# Designing a minibinder against an N-acetyltransferase domain-containing protein

The target is an N-acetyltransferase domain-containing protein, with this sequence: MTDIPGDIDFAPLTVRRLLPEDAELICVHREAMFLEAGGDPATLRVMSEHFRPWLLPRLEDGRYYGFAVLGDGTVAAAIGLMSIEWPPHPAHPQQDQRGYVLNVYVEPAYRRRGLASKLMRLGEAEFTRRGLGFAVLHATEVGRPVYEGLGWDKTAEMAKVLG

The starting binder: SGPPTPEEVEKLLKIAEAGKLSDKEQDELFKRLLRMIRVLNEYSPDKKRVEELVERLVKNIAKALMN

Every structure and binding outcome here is a prediction, with no experimental measurement behind it.

## Round 1: Leu34 to Val

Leu34, on binder helix 2, rests against the target's Glu124 and Thr128. Does shortening it to Val leave affinity intact?

No, predicted affinity drops, and the starting design remains the incumbent. The variant has no reliable placement on the target; perhaps this version of the binder needs leucine's reach.

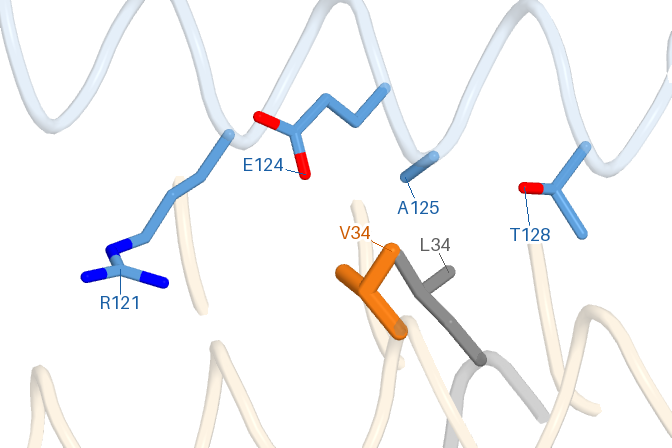
Leu34 to Val, with the old side chain gray, the new one orange, and target residues including Glu124 and Thr128 blue. In every panel, a dashed line is a polar contact in that particular model; the text follows the consensus of the predictions, so the two can differ.

## Round 2: Val58 to Trp

Val58, on binder helix 3, meets the target's Phe67 and Leu122. Is a colleague right to think that Trp here would bind more poorly?

Yes, the prediction agrees, and Val stays. No convincing complex emerges, probably because the indole ring is too large for this hydrophobic patch.

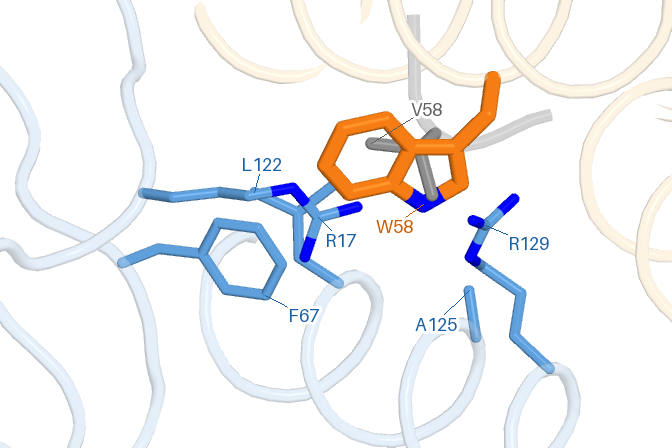
Val58 to Trp near target Phe67 and Leu122.

## Round 3: Met66 to Tyr

Met66, near the binder's C-terminus, only grazes the target's Phe10, Pro12 and Leu13. Would Tyr leave binding unaffected?

No, modelled binding drops, so Met stays. The binder's placement becomes uncertain, which such light contacts do not readily explain.

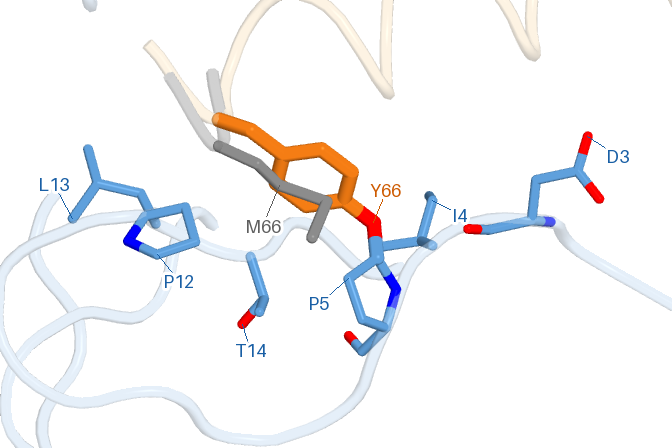
Met66 to Tyr near target Pro12, Leu13 and Thr14.

## Round 4: Leu65 to Ile

Leu65, on binder helix 3, lies against the target's Val15, Leu115 and Lys118. Does its isomer Ile leave affinity where it was?

No, predicted affinity actually increases, and this variant becomes the incumbent. Ile65 keeps Val15 and Lys118 and trades Leu115 for the target's Val69 and Leu122. Branching nearer the backbone seems to suit this hydrophobic surface. Elsewhere, binder Lys31 replaces Phe30 against target Arg121, and binder Leu34 eases off target Thr128.

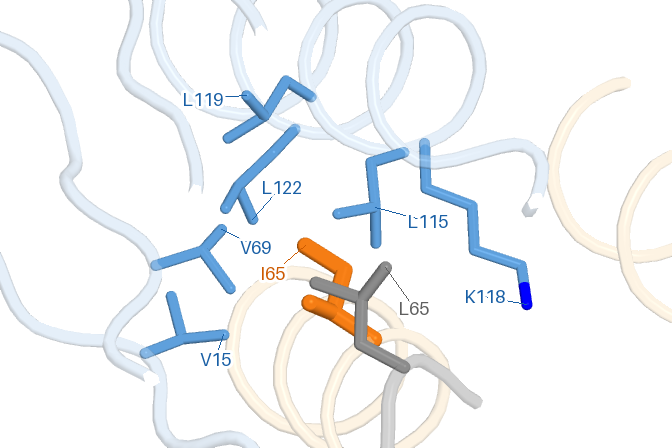
Leu65 to Ile among target Val15, Val69, Leu115, Lys118 and Leu122.

## Round 5: Glu55 to Val

Glu55, on binder helix 3, forms a salt bridge with the target's Arg17. Is it true that Val here would bind more poorly?

Yes, far more poorly in the prediction, and Glu stays. No dependable binding arrangement is found, plausibly because Val offers the arginine neither a countercharge nor a hydrogen bond.

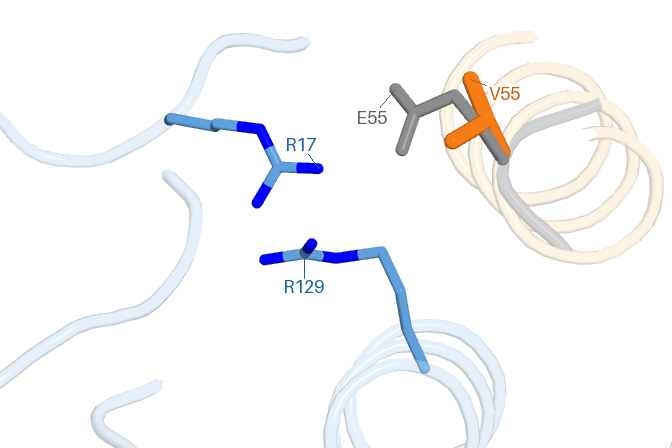
Glu55 to Val, overlaid on the earlier design's pose, with target Arg17 and Arg129.

## Round 6: Ala62 to Leu

Ala62, on binder helix 3, sets its methyl group against the target's Val15. Would the larger Leu leave binding unaffected?

No, computed binding falls sharply, and Ala stays. The variant does not dock convincingly, suggesting that the helix lies too close to the target to admit leucine.

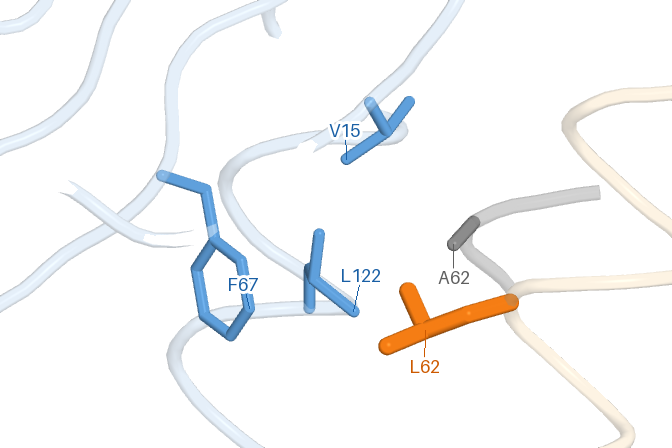
Ala62 to Leu, overlaid on the earlier design's pose, with target Val15, Phe67 and Leu122.

## Round 7: Val54 to Trp

Val54, on binder helix 3, touches the target's Thr128 and Arg129. Does affinity hold steady with Trp?

No, predicted affinity drops, and the incumbent stands. There is no trustworthy complex to inspect, but a bulky ring may crowd the target helix.

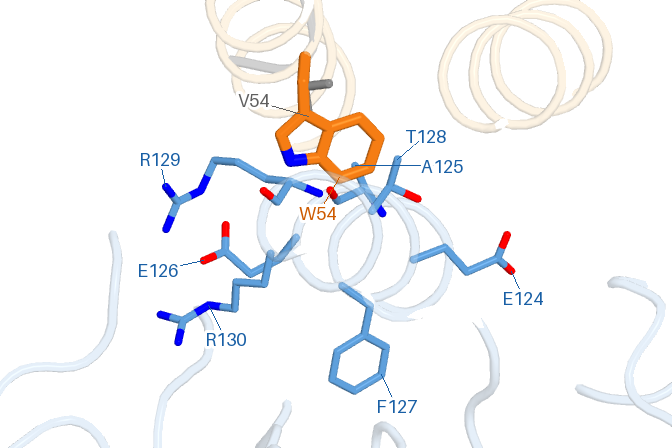
Val54 to Trp, overlaid on the earlier design's pose, with target Glu124 through Arg130.

## Round 8: Ile61 to Ala

Ile61, on binder helix 3, leans on the target's Arg121 and Leu122. A colleague expects that trimming it to Ala weakens binding. Would you agree?

The variant is in fact predicted to bind more strongly, and Ala61 is carried forward. It retains Leu122, while binder Leu57, Val58 and Ala62 gain contacts with target Ala125, Arg129 and Leu122, respectively. Less bulk probably lets the whole helix settle closer.

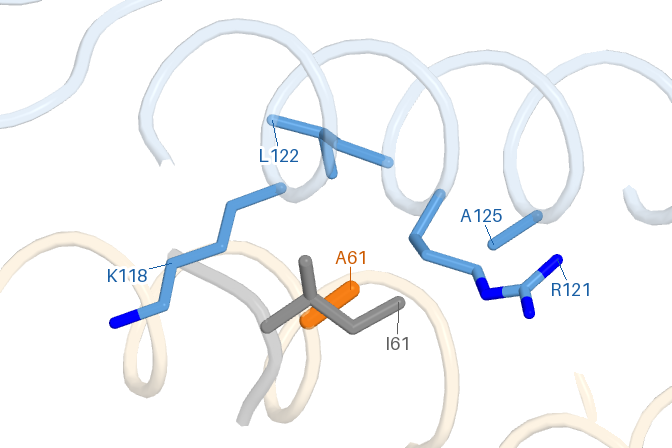
Ile61 to Ala near target Arg121, Leu122 and Ala125.

## Round 9: Glu55 to Arg

The binder's Glu55 now lies along the target's Arg129 and forms a salt bridge with it. Would Arg leave binding unaffected?

No, modelled binding drops steeply, and Glu stays. The binder finds no clear seat, likely because attraction turns to repulsion. Together with the Val result, this argues for a negative charge here.

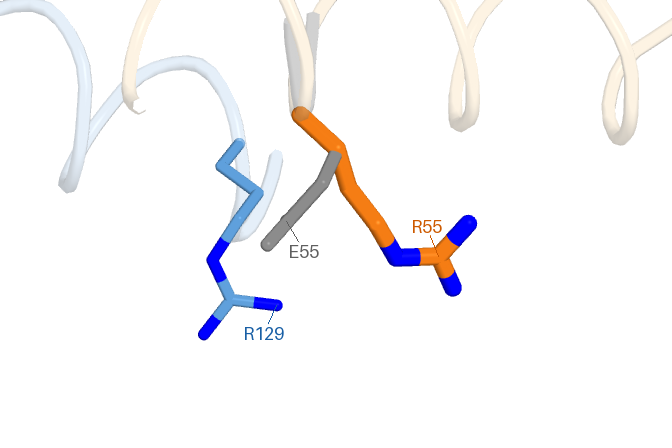
Glu55 to Arg, overlaid on the earlier design's pose, with target Arg129.

## Round 10: Ala62 to Asn

The binder's Ala62 now touches both Val15 and Leu122 of the target. Does Asn leave affinity intact?

No, predicted affinity is far lower, and Ala stays. The complex is poorly defined. Asn adds bulk, as Leu did, and its amide would probably lack hydrogen-bond partners among these hydrophobic neighbours.

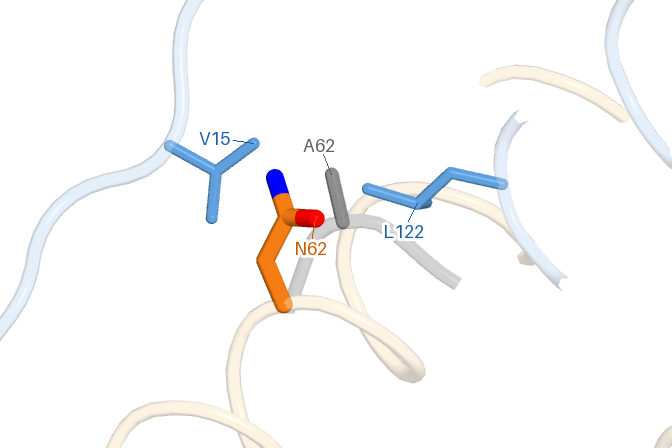
Ala62 to Asn near target Val15 and Leu122.

## Round 11: Asp23 to Tyr

Asp23, on binder helix 2, just brushes the target's Lys118. Is it true that a Tyr variant binds more poorly?

Yes, by prediction it does, so Asp stays. Tyr23 only skims target Ser117, and binder Glu55 loses its salt bridge to target Arg129. Removing a negative charge near Lys118 may also contribute.

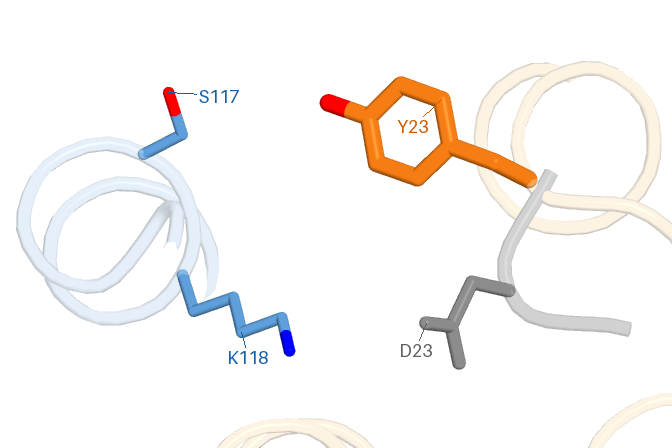
Asp23 to Tyr near target Ser117 and Lys118.

## Round 12: Arg49 to Lys

Arg49, on binder helix 3, makes no lasting contact with the target. Would Lys leave binding unaffected?

Yes, computed binding is essentially unaffected, and the incumbent keeps Arg. Lys likewise finds no steady partner and preserves the charge, so the target presumably sees little difference.

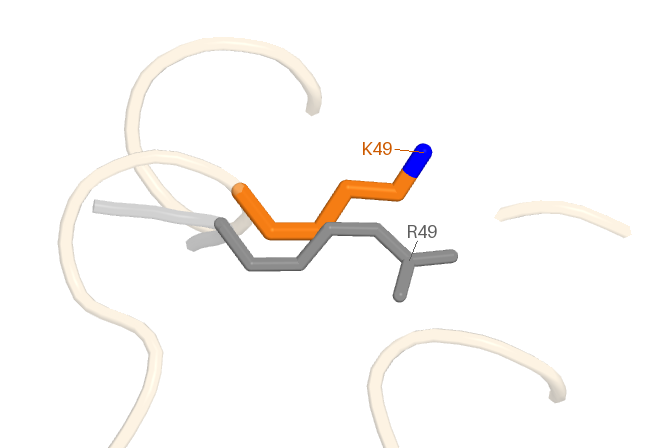
Arg49 to Lys, with no target residue near enough to draw.

## Round 13: Ala62 to Tyr

Return to the binder's Ala62, against target Val15 and Leu122. Does the aromatic Tyr preserve affinity?

No, predicted affinity plunges, no credible complex forms, and Ala stays. Aliphatic, polar and aromatic replacements all fare badly, which points to size as the shared problem.

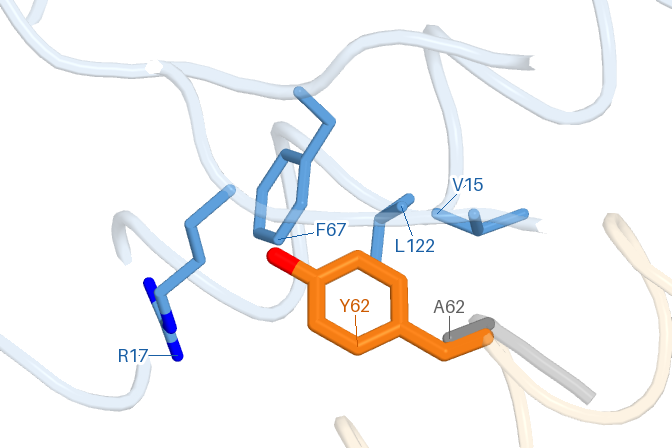
Ala62 to Tyr, overlaid on the earlier design's pose, with target Val15, Arg17, Phe67 and Leu122.

## Round 14: Ile65 to Met

The binder's Ile65 nestles among target Val15, Val69, Lys118, Leu119 and Leu122. A colleague suspects Met would bind more poorly. What do you think?

The prediction backs the colleague by a wide margin, and Ile stays. The Met variant cannot be placed reliably. Since Leu, Ile and Met are all hydrophobic and similar in size, shape probably decides.

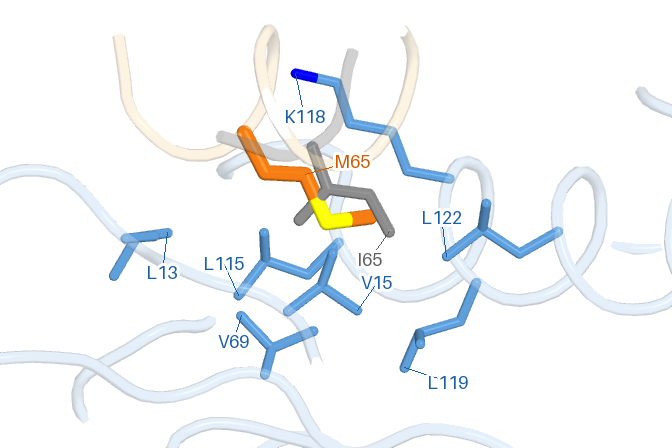
Ile65 to Met among target Val15, Val69, Lys118, Leu119 and Leu122.

## Round 15: Leu34 to Val

In a binder now carrying Ile65 and Ala61, Leu34 contacts the target's Glu124 and Thr128. Would Val leave binding unaffected here?

No, modelled binding rises, and Val34 joins the incumbent. It scarcely reaches Thr128, but binder Arg38 now meets target Gly133 and hydrogen-bonds to its backbone, while binder Lys31 moves away from the like-charged target Arg121. This mutation lost in round 1, so the helix 3 changes may have altered how helix 2 can sit.

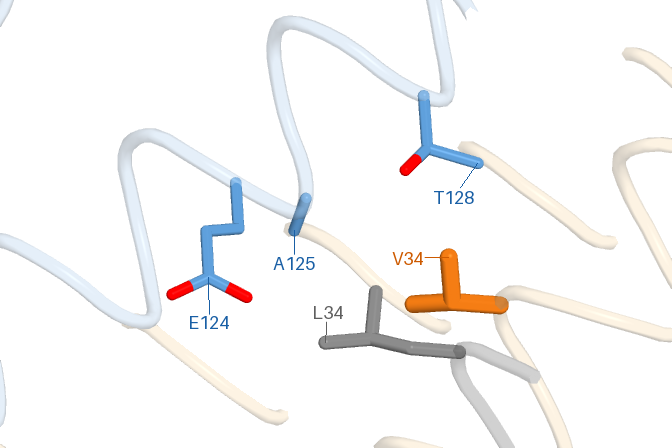
Leu34 to Val near target Glu124, Ala125 and Thr128.

## Round 16: Glu42 to Trp

Glu42, on binder helix 2, lightly touches Gln94 in a target loop. Does Trp leave affinity intact?

No, predicted affinity drops greatly, and Glu stays. Trp42 does press against Gln94, but binder Lys31 again approaches target Arg121, and binder Ala62 loses target Val15. The local gain may come at the cost of shifting the whole binder.

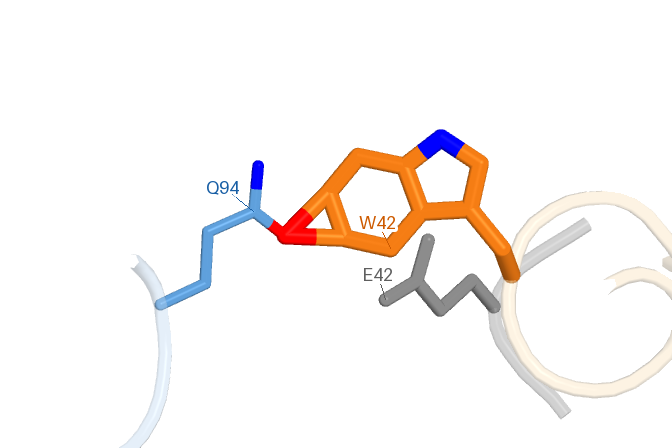
Glu42 to Trp near target Gln94.

## Round 17: Arg38 to Met

Arg38, on binder helix 2, touches target Gly133 and hydrogen-bonds to its backbone. Is it true that Met would bind more poorly?

Yes, computed binding is weaker, and Arg stays. Met38 still touches Gly133 but cannot donate that hydrogen bond, a likely reason for the loss. Binder Glu55 and Ala62 also lose their packing against target Arg129 and Val15, respectively.

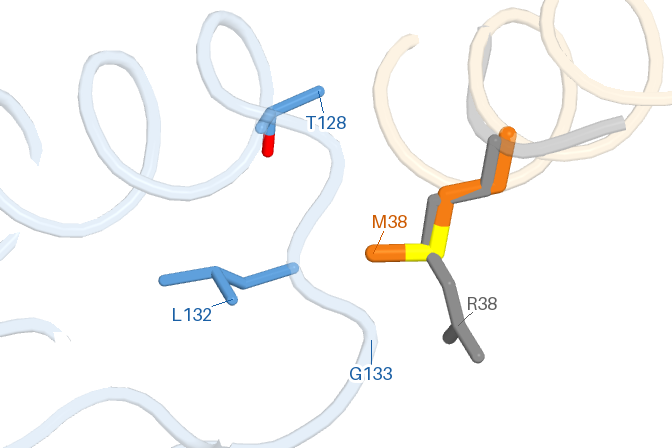
Arg38 to Met near target Thr128, Leu132 and Gly133.

## Round 18: Val54 to Ser

The binder's Val54 sits against target Thr128 and Arg129. Would the small, polar Ser leave binding unaffected?

No, predicted binding rises, and Ser54 is kept. It still touches Arg129, while binder Glu51 and Glu55 gain salt bridges to target Arg129 and Arg17, respectively, and binder Val58 regains target Phe67. Given that Trp lost here, a smaller side chain probably makes room for these charges to pair.

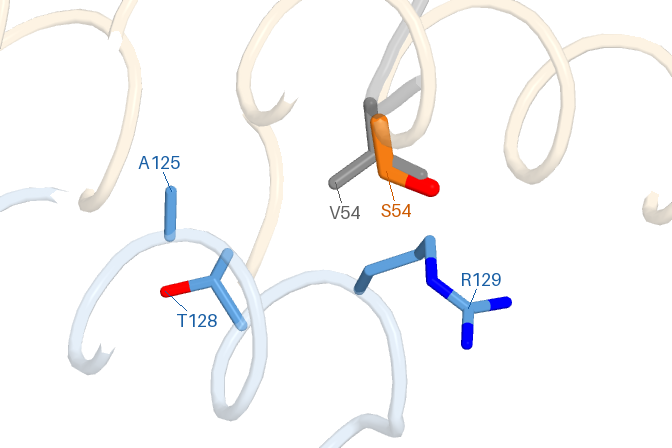
Val54 to Ser near target Ala125, Thr128 and Arg129.

## What does this target want from a binder?

The best design in the series combines Leu34 to Val, Val54 to Ser, Ile61 to Ala and Leu65 to Ile, and is predicted to bind far better than the start, with a confidently modelled interface.

Its sequence: SGPPTPEEVEKLLKIAEAGKLSDKEQDELFKRLVRMIRVLNEYSPDKKRVEELSERLVKNAAKAIMN

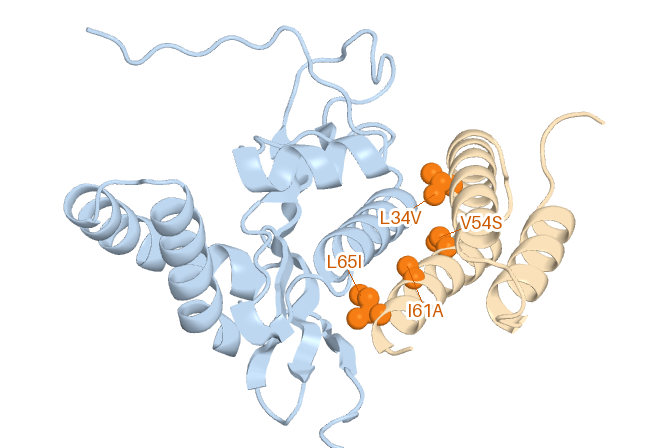
The final complex, with the target pale blue, the binder pale orange and side chains that differ from the start as orange spheres.

On binder helix 3, the predictions favor a compact hydrophobic face against target Val15, Phe67, Val69 and Leu122: Val at 58, Ala at 61 and 62, and Ile at 65, with Met preferred to Tyr at 66. Beside it they favor a small Ser54 and acidic partners, Glu51 and Glu55, for the target's Arg129 and Arg17.

On helix 2, the favored design pairs Asp27 with target Arg121, lays Phe30 and Ile37 along the target helix, and hydrogen-bonds Asn41 to the backbone of target Thr128. Binder Arg38 and Glu42 reach the target loops at Gly133 and Gln94. Val34 is favored only in the binder already carrying Ala61 and Ile65.

The predictions disfavor enlarging the binder's Ala62, removing its negative charge at 55, putting Met at 38 or 65, and adding bulky aromatics at 23, 42, 54 or 58.